# A nanobody against a Streptomyces arylamine N-acetyltransferase family protein

A phenylalanine in the N-terminal strand, with a tryptophan two residues along, marked the site studied on this Streptomyces arylamine N-acetyltransferase family protein. All structures and binding effects described here were computed, and none was measured.

Target sequence: MTGEFVWGGGDLDFDAYLARIGVGGTVRPDLATLRAVHRGHVAAFPFENLEILLGRPVLLDVKALQDKMVAQRRGGYCYEQNLLFAAVLERIGFSFTGIGARIRMGSDKLRPVTHMALKVEADGEQWLCDVGFGGEGLLEPLPFRDGIQAGQGGWTFGIERESQDVRVLRSLHPEGWFDLYAFGPAPTGCCPPSP

Starting nanobody: QVQLVESGGGSVQAGGSLRLSCAASGTISSIEEMGWFRQAPGKEREGVAALLTRGTAKYYADSVKGRFTVSLDNAKNTVYLQMNSLKPEDTALYYCAASIELLFGTVDEEDYDYWGQGTQVTVSA

Predicted starting complex, target first:
């Protein structure tokens, strides 16, 4: 497969976004910039899902996201946050892909893919980025490696491989590891139309 | 369940344009991503373009970038593929596909849950 997603970075008021998250200086598609933007984004934009709870349309184009979150200083839910962040990463020049994720929050119940994260290349490695988890989420990029454990802002996060293609983001609680979300294909189970 | 019906195929001279439509019906509120695939004679089916149904993010294969545009009309539940500057190598059977999950433009056809029957596009030199 050879192709690419277009994330809408050309529609950003990039300087306004950087000012809103408190990031100054030269930005480059390197790990230092990725960390600064990830932390700045999480600090500036609270999780907010009121339109979802009220059953209202949520506008996900980059201009609408920027107007709501940057200009009007509101927060957003997972897609709003990560789609705005993706547009910013595109504008800076990062190479990355989207990841669909299934929420767990401590449950083994298989759920649909209704959360997203990003897998970003920086400094010769791959990083899990997620600025839109509505709870104890990542403050900064986490190395995308099986068995990684890293502290961020008083939390410890890790990635654990559950099967050949399924990984889980976890946080460490006093009672042990707590699954936040899984990414990778669902187990074969219900009546797919193909072999 | 979801039904997908393609239309708009036909014959056109090189350099011409066609617009394909894919009308979706059924339980379409569950669809997170829709896309277009094509299969030329004697070749494997390949991904062409896709979009997230709940945003403006779009995917294009390198071979069509700048010439094809994918779009969604939510009011009509219809995905379009605008094909400009057509070349003979664009000749193929074009299929619409939909997924209940975010795929971010993967070309793995096993990941798409619903498929149309296809519409033929023929581009003559």
């Amino acid at each position: 497969m050879t192709g690419e997603f277009v994330w809408g970075g050309g529609d950003l008021d990039f300087d306004a976004y950087l000012a809103r998250i408190g990031v100054g200086g030269t930005v480059r598609p390197d790990l230092a910039t990725l960390r600064a933007v990830h932390r700045g984004h999480v600090a500036a934009f609270p999780f907010e899902n009121l339109e979802i709870l009220l059953g209202r349309p949520v506008l996900l184009d980059v201009k609408a996201l920027q107007d709501k979150m940057v200009a009007q200083r509101r927060g957003g839910y997972c897609y709003e946050q990560n789609l705005l962040f993706a547009a910013v990463l595109e504008r800076i020049g990062f190479s990355f892909t989207g990841i669909g994720a299934r929420i767990r929050m401590g449950s083994d119940k298989l759920r649909p893919v209704t959360h997203m994260a990003l897998k970003v290349e920086a400094d010769g490695e791959q990083w899990l980025c997620d600025v839109g988890f509505g709870g104890e989420g990542l403050l900064e990029p986490l190395p995308f490696r099986d068995g990684i454990q890293a502290g961020q802002g008083g939390w410890t996060f890790g990635i654990e491989r559950e099967s050949q293609d399924v990984r889980v983001l976890r946080s460490l609680h006093p009672e042990g590891w707590f699954d936040l979300y899984a990414f990778g294909p669902a187990p074969t189970g219900c009546c797919p139309p193909s072999p | 369940q979801v039904q997908l019906v393609e239309s708009g195929g036909g014959s056109v001279q090189a350099g011409g344009s066609l617009r394909l439509s894919c009308a979706a019906s059924g339980t379409i509120s569950s669809i997170e991503e829709m896309g277009w695939f094509r299969q030329a004679p004697g070749k494997e089916r390949e991904g062409v373009a896709a979009l997230l149904t709940r945003g403006t993010a779009k995917y294009y294969a390198d071979s069509v970038k700048g010439r094809f545009t994918v779009s969604l009309d939510n009011a009509k539940n219809t995905v379009y593929l605008q094909m400009n500057s057509l070349k003979p190598e664009d000749t193929a059977l074009y299929y619409c596909a939909a997924s209940i999950e975010l795929l971010f433009g993967t070309v793995d056809e096993e990941d798409y849950d619903y498929w149309g029957q296809g519409t033929q596009v023929t581009v003559s030199a």

Numbering runs sequentially along each chain, without an antibody scheme. Each step made replacements in the nanobody and was compared with the parent sequence, the best design up to that point.

## The loops around target Phe5

Step 1 combined R54A, F104R and V107G, and predicted binding was far weaker. In the parent, CDR2 Arg54 lay against target Tyr79, and CDR3 Val107 against Met1. CDR3 Phe104 sat among target Phe5, Trp7, Gly98, Ile99 and Met116. The variant could not be placed reliably. A charge in that nonpolar pocket was a plausible cause, though the replacements were not separated.

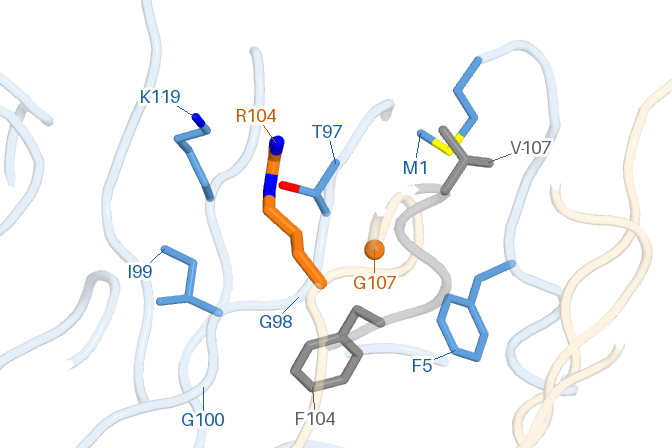
F104R and V107G overlaid on the parent's pose near target Met1, Phe5 and Ile99, with old side chains gray, new ones orange and target residues blue. Here and below, any dashes link polar atoms that lie close in one sampled model; the text follows the consensus of the predictions, so the two can differ.

In step 2, F104Y alone was predicted to be deleterious. The pose again became uncertain. Since tyrosine adds only a hydroxyl, the pocket probably lacked room or a polar partner for it.

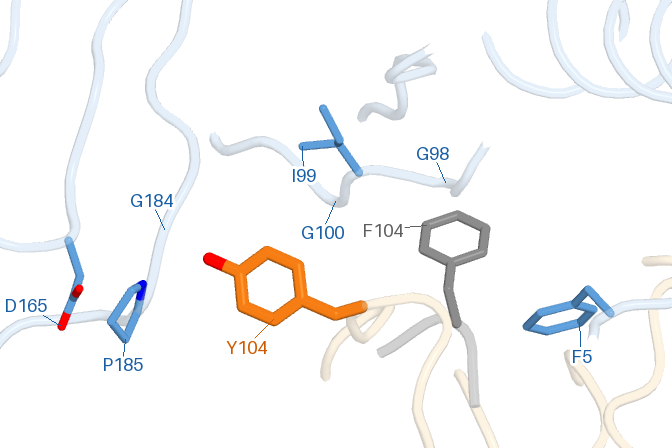
F104Y overlaid on the parent's pose beside target Phe5, Gly98, Ile99 and Gly100.

With L52P, G55P and E101M in step 3, computed binding went down. Binder Leu52 had rested on target Phe5, Gly55 had grazed Leu60, and Glu101 had formed a salt bridge with target Arg102. No dependable pose emerged, but the prolines may have distorted CDR2.

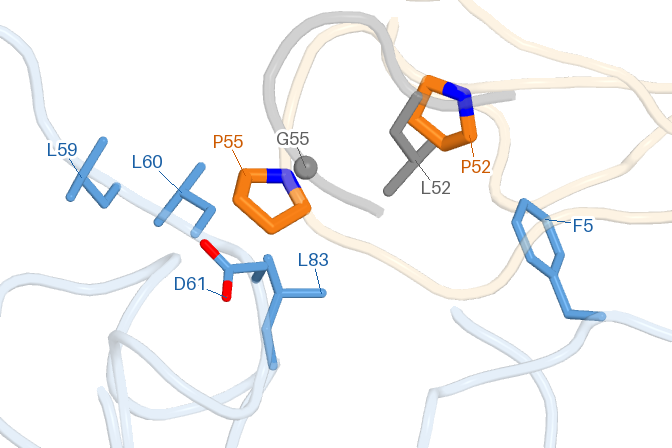
G55P and L52P overlaid on the parent's pose near target Phe5, Leu60 and Asp61.

V107A, in step 4, was predicted to be neutral. The shorter side chain lost target Met1, while binder Arg54 gained contact with Leu60. The Met1 contact appeared dispensable, and the starting sequence remained the parent.

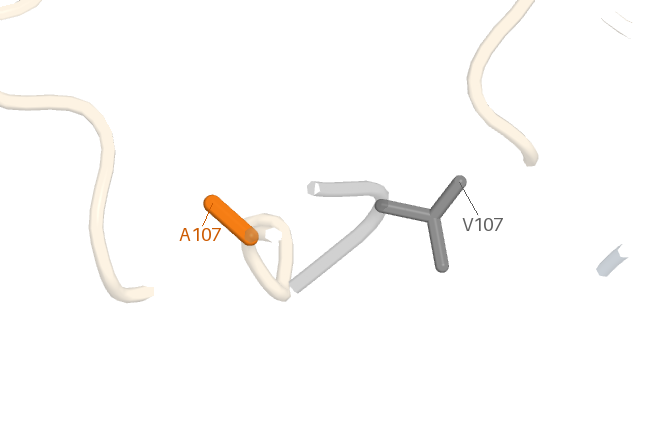
V107A, with the old binder overlaid on the new pose and no target residue near enough to draw.

## The N-terminal strand and the surface around target Leu60

Step 5 introduced K58R, L102F and G105T, and predicted binding was stronger. Binder Arg58 kept the backbone hydrogen bond to target Val6. In CDR3, Phe102 retained target Tyr79 and exchanged Val113 for Leu60, while Thr105 settled against Gly98. Binder Arg54 left Tyr79 and hydrogen-bonded to the backbone of target Val58, Leu60 and Asp61, although the Leu52 contact with Phe5 and the Glu101 salt bridge disappeared. The gain could not be assigned to one replacement, and all three were carried forward.

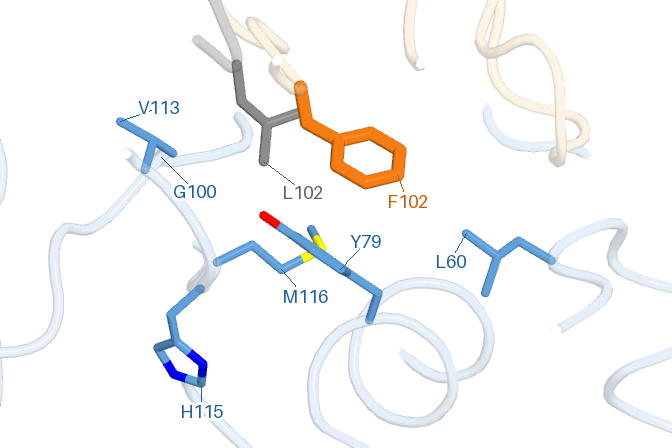
L102F beside target Leu60, Tyr79 and Val113.

Y59H, E101D and T106M, in step 6, were predicted to destabilize the complex greatly. Binder Tyr59 had lain along target Gly3, Glu4 and Phe5 and hydrogen-bonded to the Gly3 backbone, whereas histidine kept only Phe5. The shorter Asp101 lost the hydrogen bond to the target Val113 backbone, and Met106 made no lasting contact. Reduced coverage of the strand was a likely contributor.

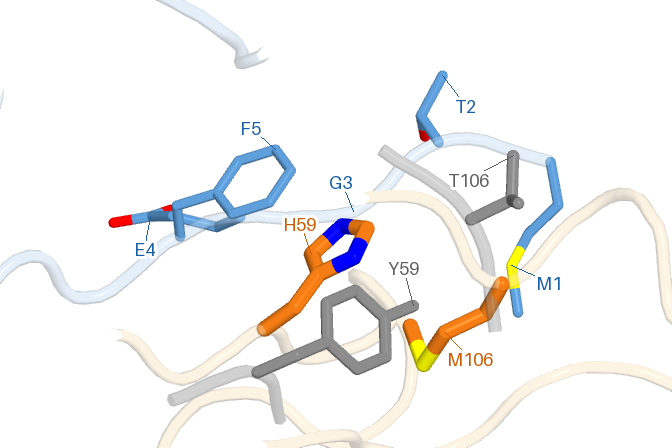
Y59H and T106M near target Met1 through Phe5.

Computed binding went up in step 7 with T56S, which entered the parent sequence. This CDR2 serine preserved the hydrogen bond to the target Val62 backbone but gave up threonine's packing against that residue. The contacts did not explain the gain, though the smaller side chain may have fitted more easily.

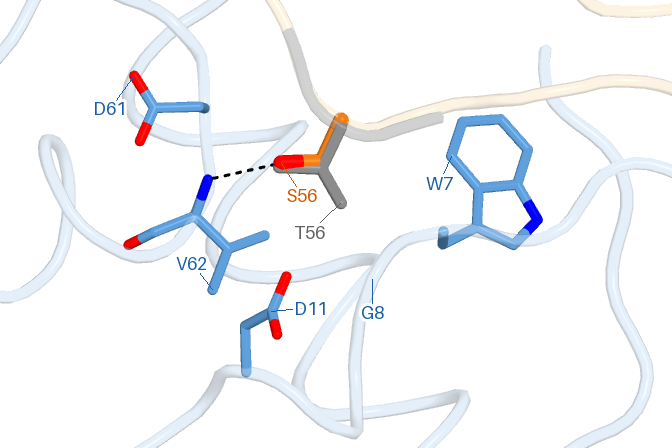
T56S near target Trp7, Asp61 and Val62.

Step 8 tried R54G, F102P and T106S, and predicted binding was weaker. Binder Gly54 kept the backbone bond to target Leu60 but lost the packing there and the bond to Asp61. Pro102 touched Tyr79 and Val113 instead of Leu60 and Tyr79, and Ser106 only brushed Phe5. Both loops had thus lost nonpolar contact with Leu60, a possible cause.

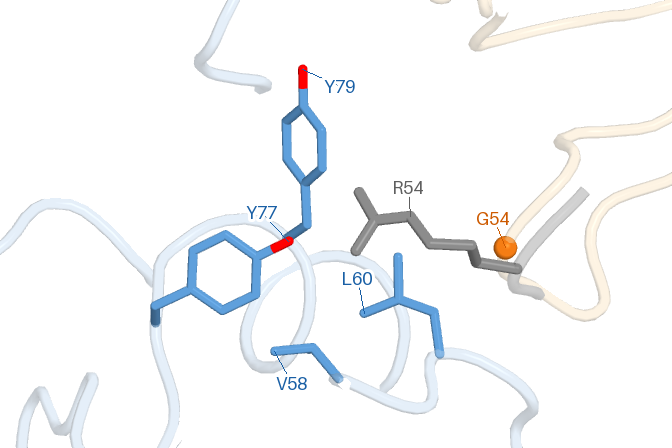
R54G near target Val58, Leu60, Tyr77 and Tyr79.

## CDR2 and CDR3 around target Tyr79

E33I, F102M and T105Q were predicted to stabilize the complex in step 9 and were all retained. Binder residue 33, in CDR1, made no consistent target contact before or after. Met102 covered target Leu60 and Tyr79 as phenylalanine had, and Gln105 only skimmed Gly98 to Gly100. Binder Phe104 gained Leu83, and Arg58 packed against Val6. Flexible methionine may have let the loop seat better, but it was not tested alone.

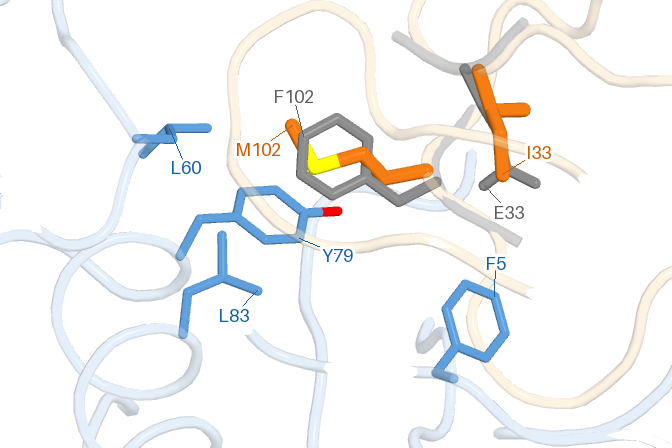
F102M and E33I with target Phe5, Leu60, Tyr79 and Leu83.

In step 10, T53V, R54G and Q105T left computed binding about unchanged. Binder residue 53 stayed off the target, and Thr105 touched it only lightly. Gly54 made backbone bonds to target Leu60 and Asp61, while binder Leu52 took up the packing against Leu60, perhaps compensating for the missing arginine. The parent was kept.

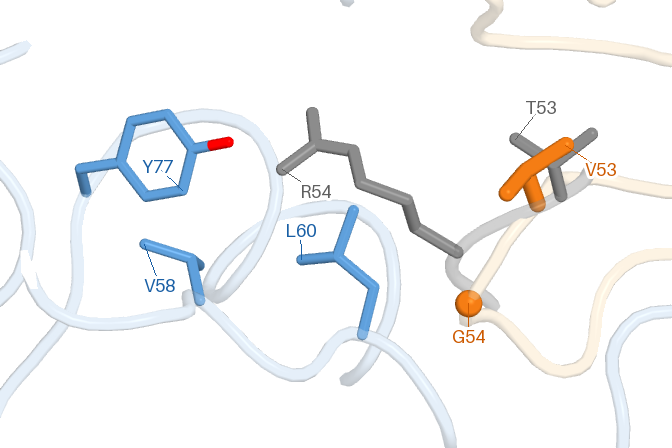
R54G and T53V near target Val58, Leu60 and Tyr77.

The step 11 set of L52G, M102F and F104Y was predicted to be deleterious. Binder Gly52 lost leucine's contact with target Leu83, and Phe102 reached Tyr79 but not Leu60. Tyr104 stayed in the pocket, trading Gly98 for Phe5, and Gln105 gained a hydrogen bond to the Gly100 backbone. The result agreed with step 2, although the lost leucine could also have mattered.

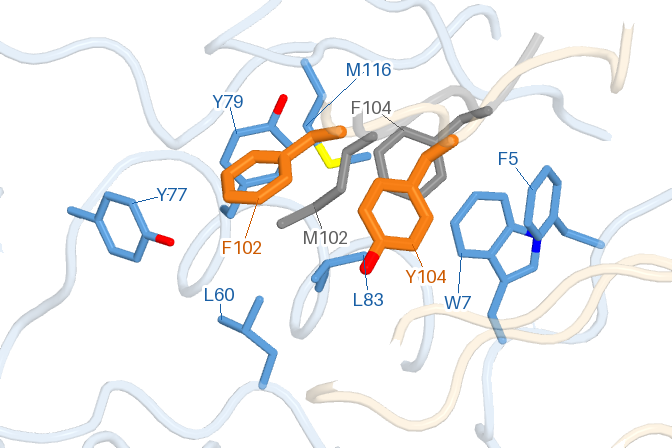
F104Y and M102F among target Phe5, Trp7, Leu60, Tyr79 and Met116.

M102P alone, in step 12, lowered computed binding. Proline kept target Tyr79 but lost Leu60, and binder Arg58 no longer packed against Val6, although Phe104 gained a backbone bond to Gly98. Proline's short reach or rigid backbone probably suited this position poorly, which could also account for step 8.

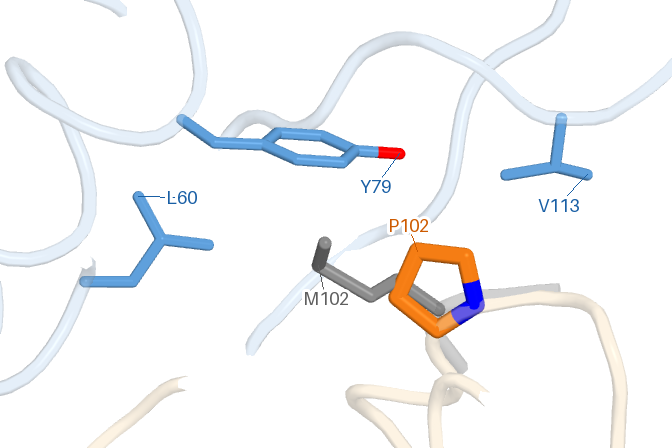
M102P beside target Leu60, Tyr79 and Val113.

Step 13 brought I28T, R54G and E101R, together predicted to be neutral, so the parent stood. Binder residue 28 remained away from the target. Gly54 again bonded through its backbone while Leu52 covered target Leu60. Arg101 gave up the salt bridge to target Arg102 and the contacts with Val113, suggesting that these were not essential.

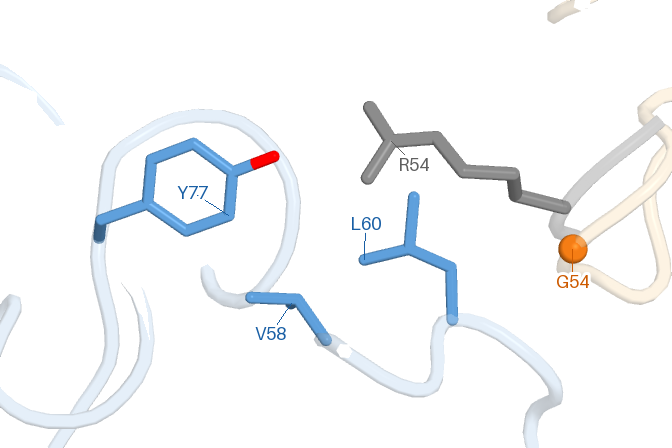
R54G with target Val58, Leu60 and Tyr77.

## The strands bearing target Gly98 and Trp7

Q105T, in step 14, made no real difference to predicted binding and was not adopted. Both side chains merely grazed target Gly98, Ile99 and Gly100. Glutamine was therefore unlikely to have driven the gain in step 9.

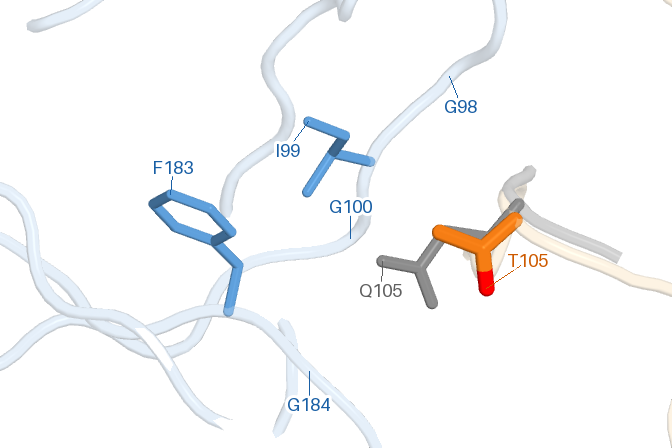
Q105T alongside target Gly98, Ile99 and Gly100.

A57L, T106S and Y112F were predicted to be beneficial in step 15 and passed into the parent sequence. In CDR2, Ala57 had touched only target Trp7, whereas leucine spanned Phe5 and Trp7. Binder Ser106 brushed Phe5, and residue 112 stayed clear of the target. Binder Leu52 gained Leu60 and Phe104 gained a backbone bond to Gly98, while Glu101 lost its polar contacts and Asp62 approached the like-charged target Glu4. Fuller coverage of the aromatic pair was the likeliest explanation, though leucine was not isolated.

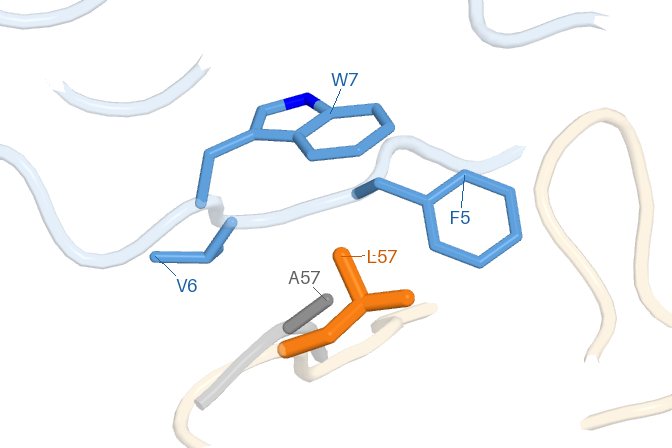
A57L against target Phe5, Val6 and Trp7.

After L57E in step 16, predicted binding was far weaker. Leucine had covered target Phe5 and Trp7, and the glutamate variant had no reliable pose. Burying a carboxylate against those rings would probably carry a large desolvation cost.

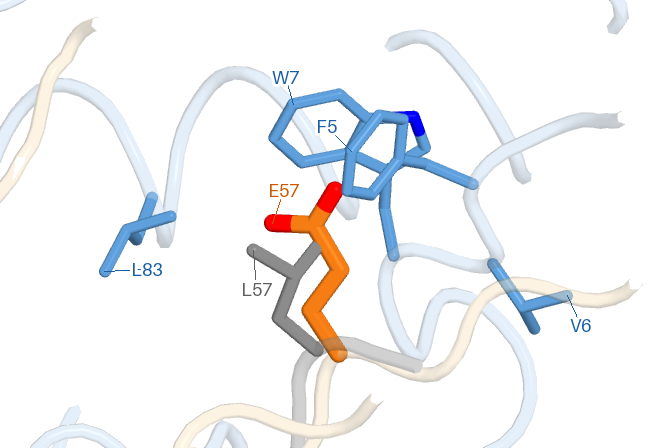
L57E overlaid on the parent's pose near target Phe5, Trp7 and Leu83.

## What the target favored

The best design came from step 15, with a confidently modelled interface and far stronger predicted binding than the start. It carried E33I, T56S, A57L, K58R, L102M, G105Q, T106S and Y112F.

Final nanobody: QVQLVESGGGSVQAGGSLRLSCAASGTISSIEIMGWFRQAPGKEREGVAALLTRGSLRYYADSVKGRFTVSLDNAKNTVYLQMNSLKPEDTALYYCAASIEMLFQSVDEEDFDYWGQGTQVTVSA

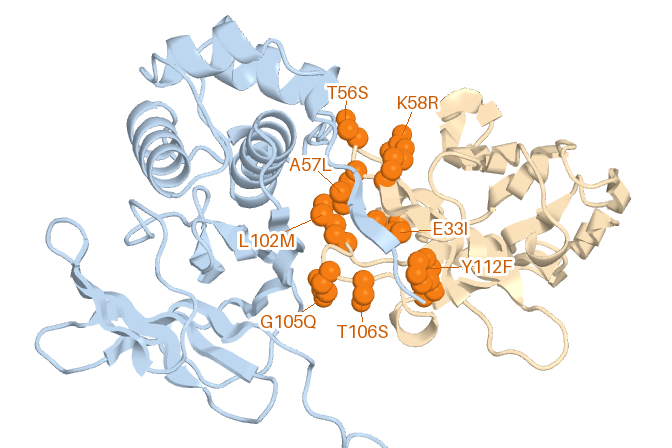
The final complex, with the target pale blue, the binder pale orange and side chains that differ from the start as orange spheres.

The predictions favored a binder that paired with the target's N-terminal strand, with backbone bonds from Arg58, Tyr60 and Asp62 to target Val6, Glu4 and Thr2. Binder Tyr59 lay along that strand, and Lys65 formed a salt bridge with Glu4. Nonpolar side chains suited the adjoining surface: Leu57 over target Phe5 and Trp7, Phe104 among Trp7, Tyr79, Gly98 and Met116, Met102 against Tyr79, and Leu52 against Leu60. Serine was preferred to threonine at binder position 56, and positions 54, 101, 105 and 107 tolerated some change.

The clearest replacements to avoid were glutamate at binder position 57, tyrosine at 104 and proline at 102. Arginine at 104, histidine at 59 and prolines in CDR2 were also suspect, though they were tested only in combinations.